Interviewer: What is the target?

Designer: An MmcQ/YjbR family DNA-binding protein from Pseudomonadota. An antibody Fv is modelled against a site made mostly of strands and loops. Every structure and binding change here is a prediction, not a measurement.

Interviewer: The target sequence is: MKFAEVRRHAMALPEVTEEPHHQYSSFRVRGKIFVTVPPDKEHLHIFVDEPHREQALALYPEFLEKVMWGGKVVGVRASLPSASPSVIRTLVRQAWQYKAPKSLVAASDPGRPSGGGEG

The starting Fv, numbered sequentially along each chain, is: VH: QVQLVQSGAEVKKPGSSVKVSCKASGYTFNDHDMHWVRQAPGQGLEWMGYIDFEIFTNYYNQRFKGRVTITADESTSTAYMELSSLRSEDTAVYYCARGYSGRPWILYWGQGTLVTVSS VL: DIVMTQTPLSLSVTPGQPASISCRSSQSLVDEFGESYLHWYLQKPGQSPQLLIYKVSNRASGVPDRFSGSGSGTDFTLKISRVEAEDVGVYYCMQGLYTQPTFGQGTKLEIK

Where do they meet?

Designer: Around target Pro20 to Tyr24, with heavy CDR2 also reaching target Arg28, Phe47 and Trp69. Each round alters the template, meaning the best design so far.

Interviewer: What is your verdict on heavy G102Y/R103Y?

Designer: Strongly unfavourable; predicted binding falls sharply. Heavy Gly102 makes a backbone hydrogen bond to target His22, which heavy Arg103 grazes. With two tyrosines, the complex cannot be placed reliably. Crowding is plausible, but neither substitution is isolated.

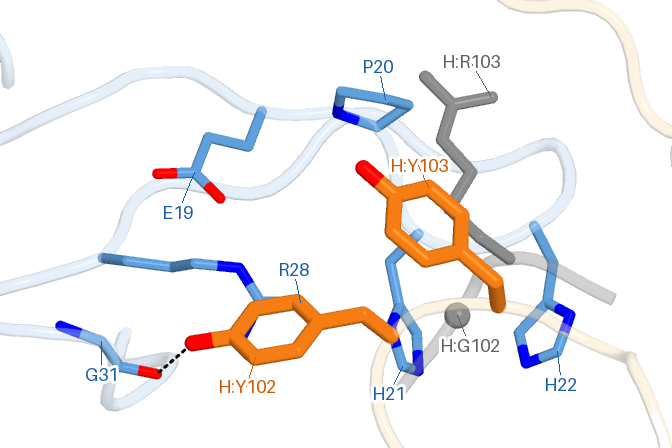
Heavy G102Y/R103Y, with old side chains gray, new ones orange and target residues, including Pro20 and His22, blue. Throughout, dashed lines are the polar contacts of just the one model drawn; only those that persist from model to model count as bonds in the text.

Interviewer: What is the expected outcome of heavy P104S?

Designer: Probably much improved binding, and this becomes the template. Neither residue keeps steady contact with the target, so direct contacts don't explain it. Removing proline's constraint may let heavy CDR3 settle better.

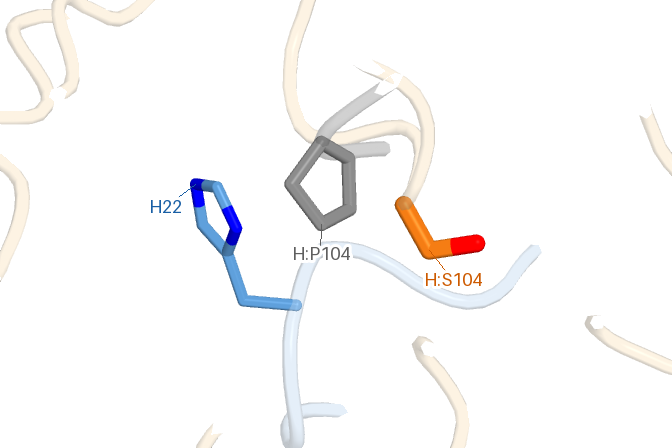
Heavy P104S, shown with target His22.

Interviewer: Heavy F56Y: tighter, looser or the same?

Designer: About the same, as modelled, so phenylalanine stays. Either ring at this CDR2 position rests against target Phe47, Trp69 and Val74. The hydroxyl seems to add nothing on that hydrophobic patch.

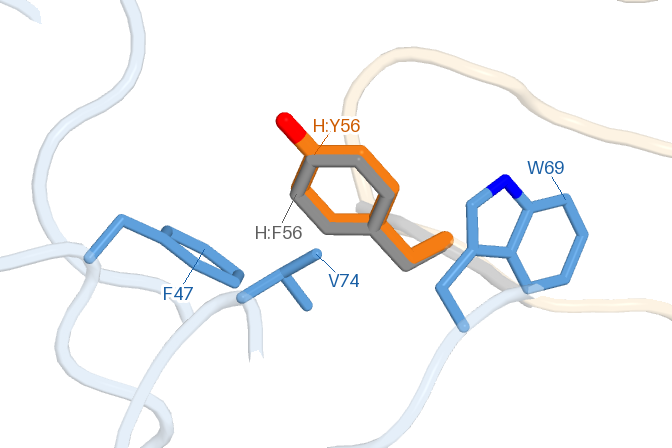
Heavy F56Y with target Phe47, Trp69 and Val74.

Interviewer: How would you judge light D31N/Y98G?

Designer: Unfavourable; predicted binding goes down, and the template stands. Light residue 31, in CDR1, brushes target Pro20 either way, while light Gly98, in CDR3, gains a faint contact with target Gln23. New contacts form nearby, but heavy Asp52 and Ser101 lose hydrogen bonds to the target. This round cannot separate the two substitutions.

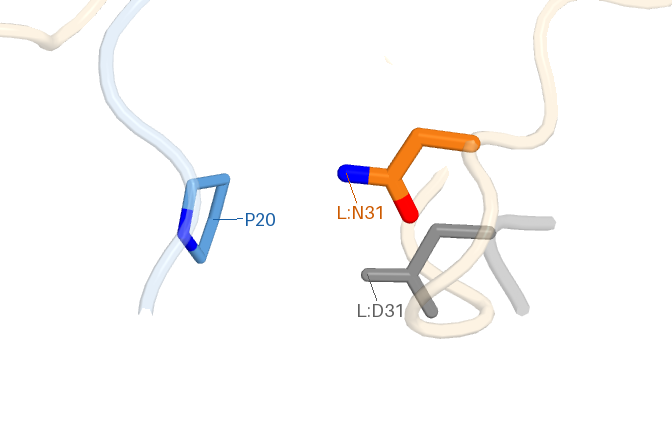
Light D31N with target Pro20.

Interviewer: What do you expect from light P101Y?

Designer: Probably unchanged binding, so it isn't kept. The CDR3 proline has no lasting contact, whereas tyrosine hydrogen-bonds to target His22. However, heavy Asp33 and Asp52 each lose a contact with that histidine, so gains and losses may cancel.

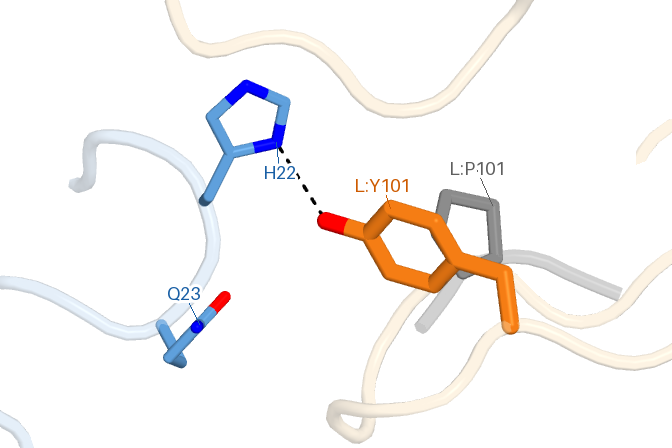
Light P101Y with target His22 and Gln23.

Interviewer: Is heavy H35Y/R103K tighter, looser or the same?

Designer: Far looser, by prediction. Heavy residue 35 only skims target His22, before and after. In this template, heavy Arg103 forms a salt bridge with target Glu19, though it lies near the like-charged target Arg28. Lysine keeps the charge but loses the bridge. That loss or the bulkier tyrosine could be responsible, and neither substitution is kept.

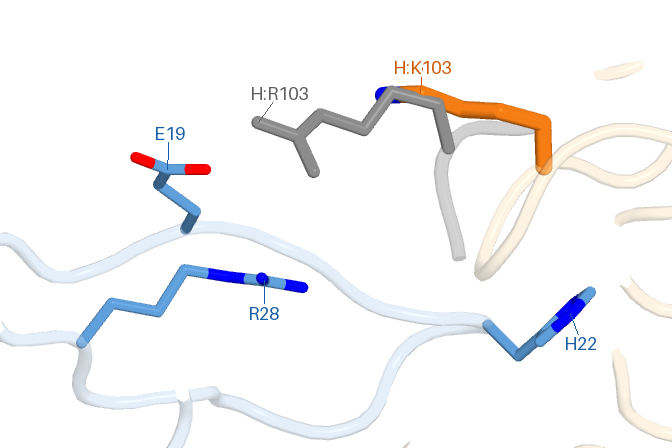
Heavy R103K with target Glu19, His22 and Arg28.

Interviewer: Your verdict on heavy Y50I/I55V?

Designer: Very unfavourable; computed binding drops steeply, so the template holds. In CDR2, heavy Tyr50 lies against target His22, which isoleucine hardly reaches. Heavy Val55 keeps target His21 but trades Tyr24 for Ile33, Thr36 and Phe47. Losing ring-to-ring packing may matter, though the valine could contribute too.

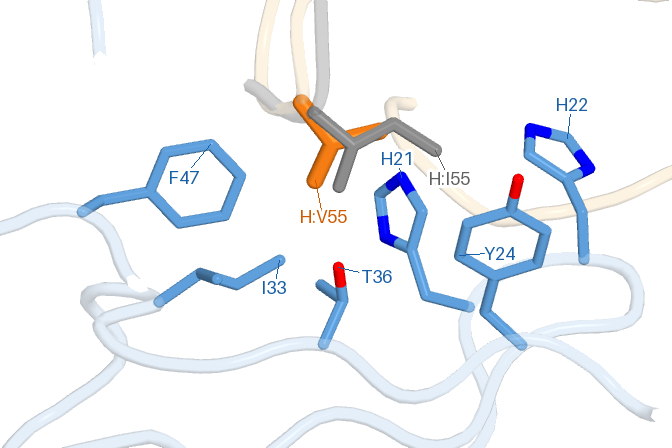
Heavy I55V with target His21, Tyr24, Ile33, Thr36 and Phe47.

Interviewer: What should light D31N do alone?

Designer: Probably diminish binding, so aspartate stays. The glancing contact with target Pro20 persists, but heavy Asp52 and Ser101 again lose hydrogen bonds. Removing the charge may shift how the Fv sits, and could account for the earlier D31N/Y98G result.

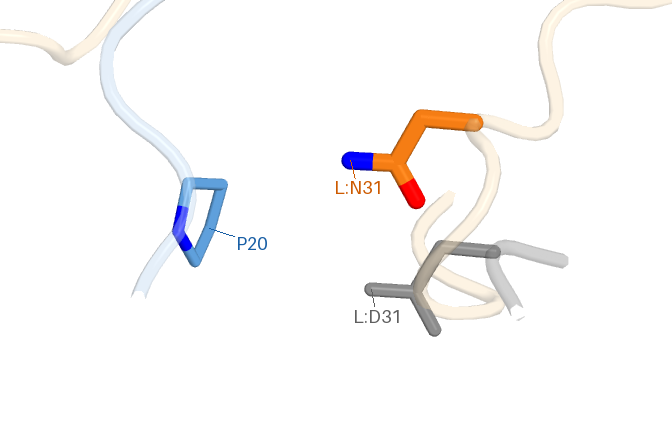
Light D31N, shown with target Pro20.

Interviewer: Heavy N58I with light P101Y: tighter, looser or the same?

Designer: Tighter in the prediction, and both enter the template. Heavy Asn58, in CDR2, merely grazes target Trp69, whereas isoleucine packs against its ring. Light Tyr101 hydrogen-bonds to target His22 and Gln23, and heavy framework Glu74 gains a hydrogen bond to target Trp69. Since light P101Y alone is neutral, the hydrophobic isoleucine likely helps, by itself or together with the tyrosine.

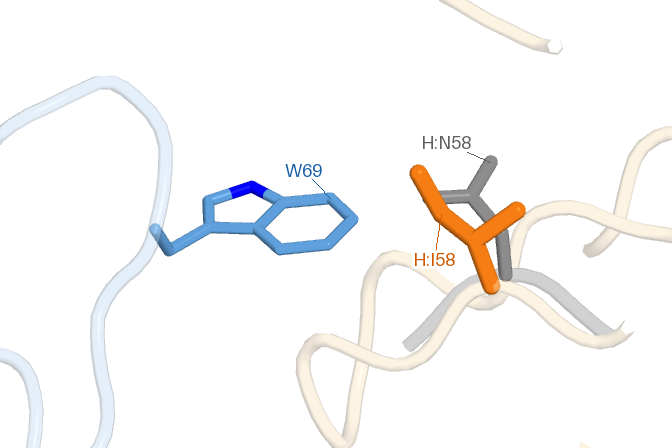
Heavy N58I with target Trp69.

Interviewer: What verdict does light Y98G get by itself?

Designer: Favourable; predicted binding rises, and it is carried forward. Both residues make only marginal contact with target Gln23. Elsewhere, heavy Asp33 gains packing with target His22, heavy Thr57 with target Tyr24, and heavy Tyr50 gains a hydrogen bond to target Gln23 as light Thr99 loses one. Removing bulk may let this template seat better, although it does not rescue light D31N in the earlier one.

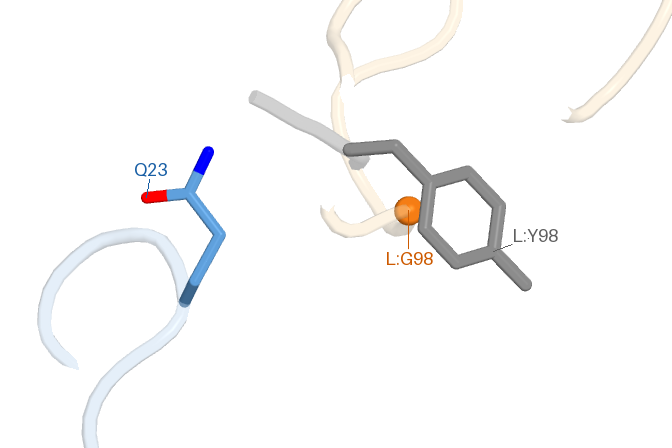
Light Y98G with target Gln23.

Interviewer: What is expected of heavy S101K?

Designer: Probably greatly diminished binding, so serine stays. This CDR3 serine just brushes target His21, and lysine finds no steady partner. Light Glu32 gains a salt bridge to target Lys41, but heavy Tyr50, Thr57 and Tyr59 lose contacts with target Gln23 or Tyr24. The long, charged side chain may disturb the fit.

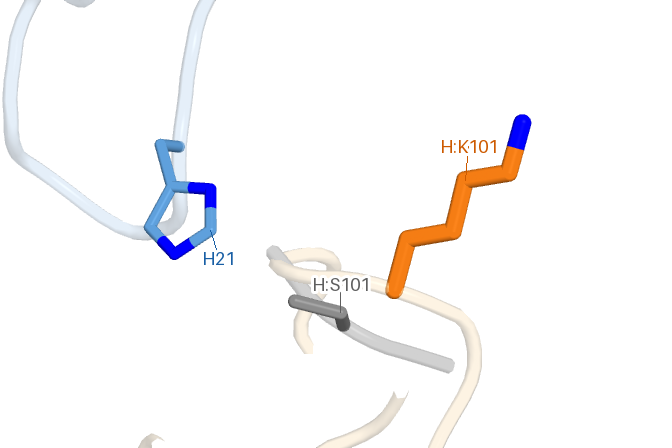
Heavy S101K with target His21.

Interviewer: Tighter, looser or the same for heavy D33S/I55L?

Designer: Predicted to be much looser, and not kept. Heavy Asp33, in CDR1, hydrogen-bonds to target His22, while heavy Ile55 nestles against target His21, Tyr24 and Thr36. Serine is shorter and uncharged, and leucine branches differently, but with no dependable model of the variant, the cause stays open.

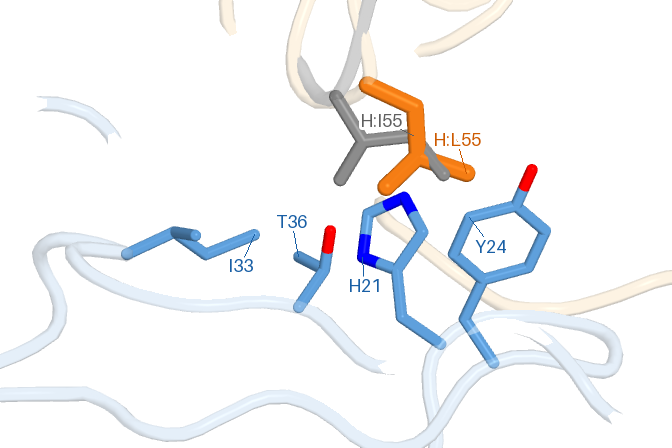
Heavy I55L with target His21, Tyr24, Ile33 and Thr36.

Interviewer: How do you rate heavy Y59F?

Designer: Strongly unfavourable; modelled binding falls a long way, so tyrosine remains. Both rings, in CDR2, contact target Gln23 and Tyr24, so local packing doesn't explain it. Heavy Asp33 and Thr57 lose packing and light Thr99 loses a backbone hydrogen bond, suggesting that the hydroxyl supports the surrounding arrangement.

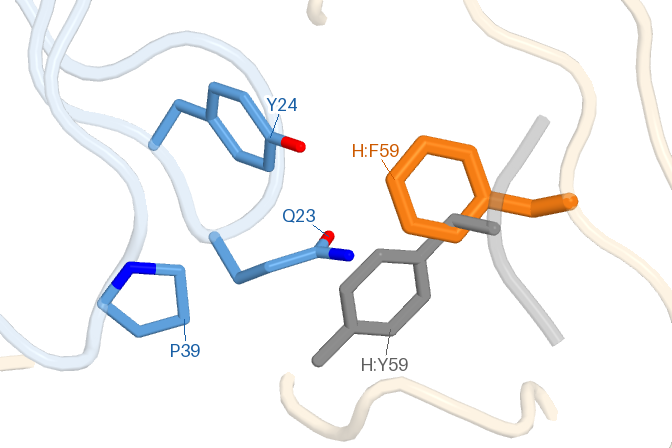
Heavy Y59F with target Gln23, Tyr24 and Pro39.

Interviewer: What outcome do you expect for heavy E54S?

Designer: Probably far weaker binding, leaving the template unchanged. Heavy Glu54, in CDR2, lies along target His21 and Ile33 and forms a salt bridge with target Arg28. The serine variant has no trustworthy bound arrangement, plausibly because it lacks both the reach and the charge.

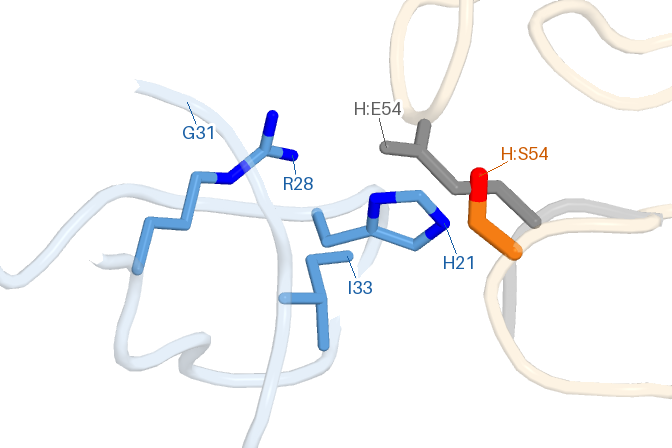
Heavy E54S with target His21, Arg28 and Ile33.

Interviewer: Which design ranks best overall?

Designer: The one with heavy N58I/P104S and light Y98G/P101Y. Its predicted binding is far better than the start's, and its interface is modelled with confidence.

Its sequence is: VH: QVQLVQSGAEVKKPGSSVKVSCKASGYTFNDHDMHWVRQAPGQGLEWMGYIDFEIFTIYYNQRFKGRVTITADESTSTAYMELSSLRSEDTAVYYCARGYSGRSWILYWGQGTLVTVSS VL: DIVMTQTPLSLSVTPGQPASISCRSSQSLVDEFGESYLHWYLQKPGQSPQLLIYKVSNRASGVPDRFSGSGSGTDFTLKISRVEAEDVGVYYCMQGLGTQYTFGQGTKLEIK

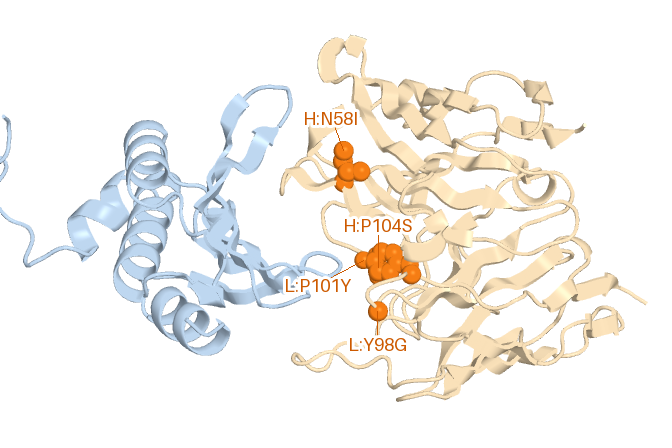
The final complex, with the target pale blue, the binder pale orange and side chains differing from the start as orange spheres.

Interviewer: So what does this target want from a binder?

Designer: The predictions favour an interface led by heavy CDR2. That means a long acidic side chain at heavy 54 for target Arg28, isoleucine at heavy 55 for target His21 and Tyr24, and an aromatic at heavy 56 with a hydrophobic residue at heavy 58 for the target's Trp69 patch. Around target His22 to Tyr24, they favour hydrogen bonds and rings, supplied by heavy Asp33, Tyr50 and Tyr59, with light Tyr101 fitting alongside.

They also favour small residues in the CDR3 loops, namely heavy Ser101, Ser104 and light Gly98, though these make little contact. They argue against lysine at heavy 101, removing the hydroxyl of heavy Tyr59, and replacing heavy Glu54 or light Asp31 with the neutral residues tried. Heavy Asp33, His35, Tyr50, Ile55, Gly102 and Arg103 also look worth keeping, though that evidence comes only from paired substitutions.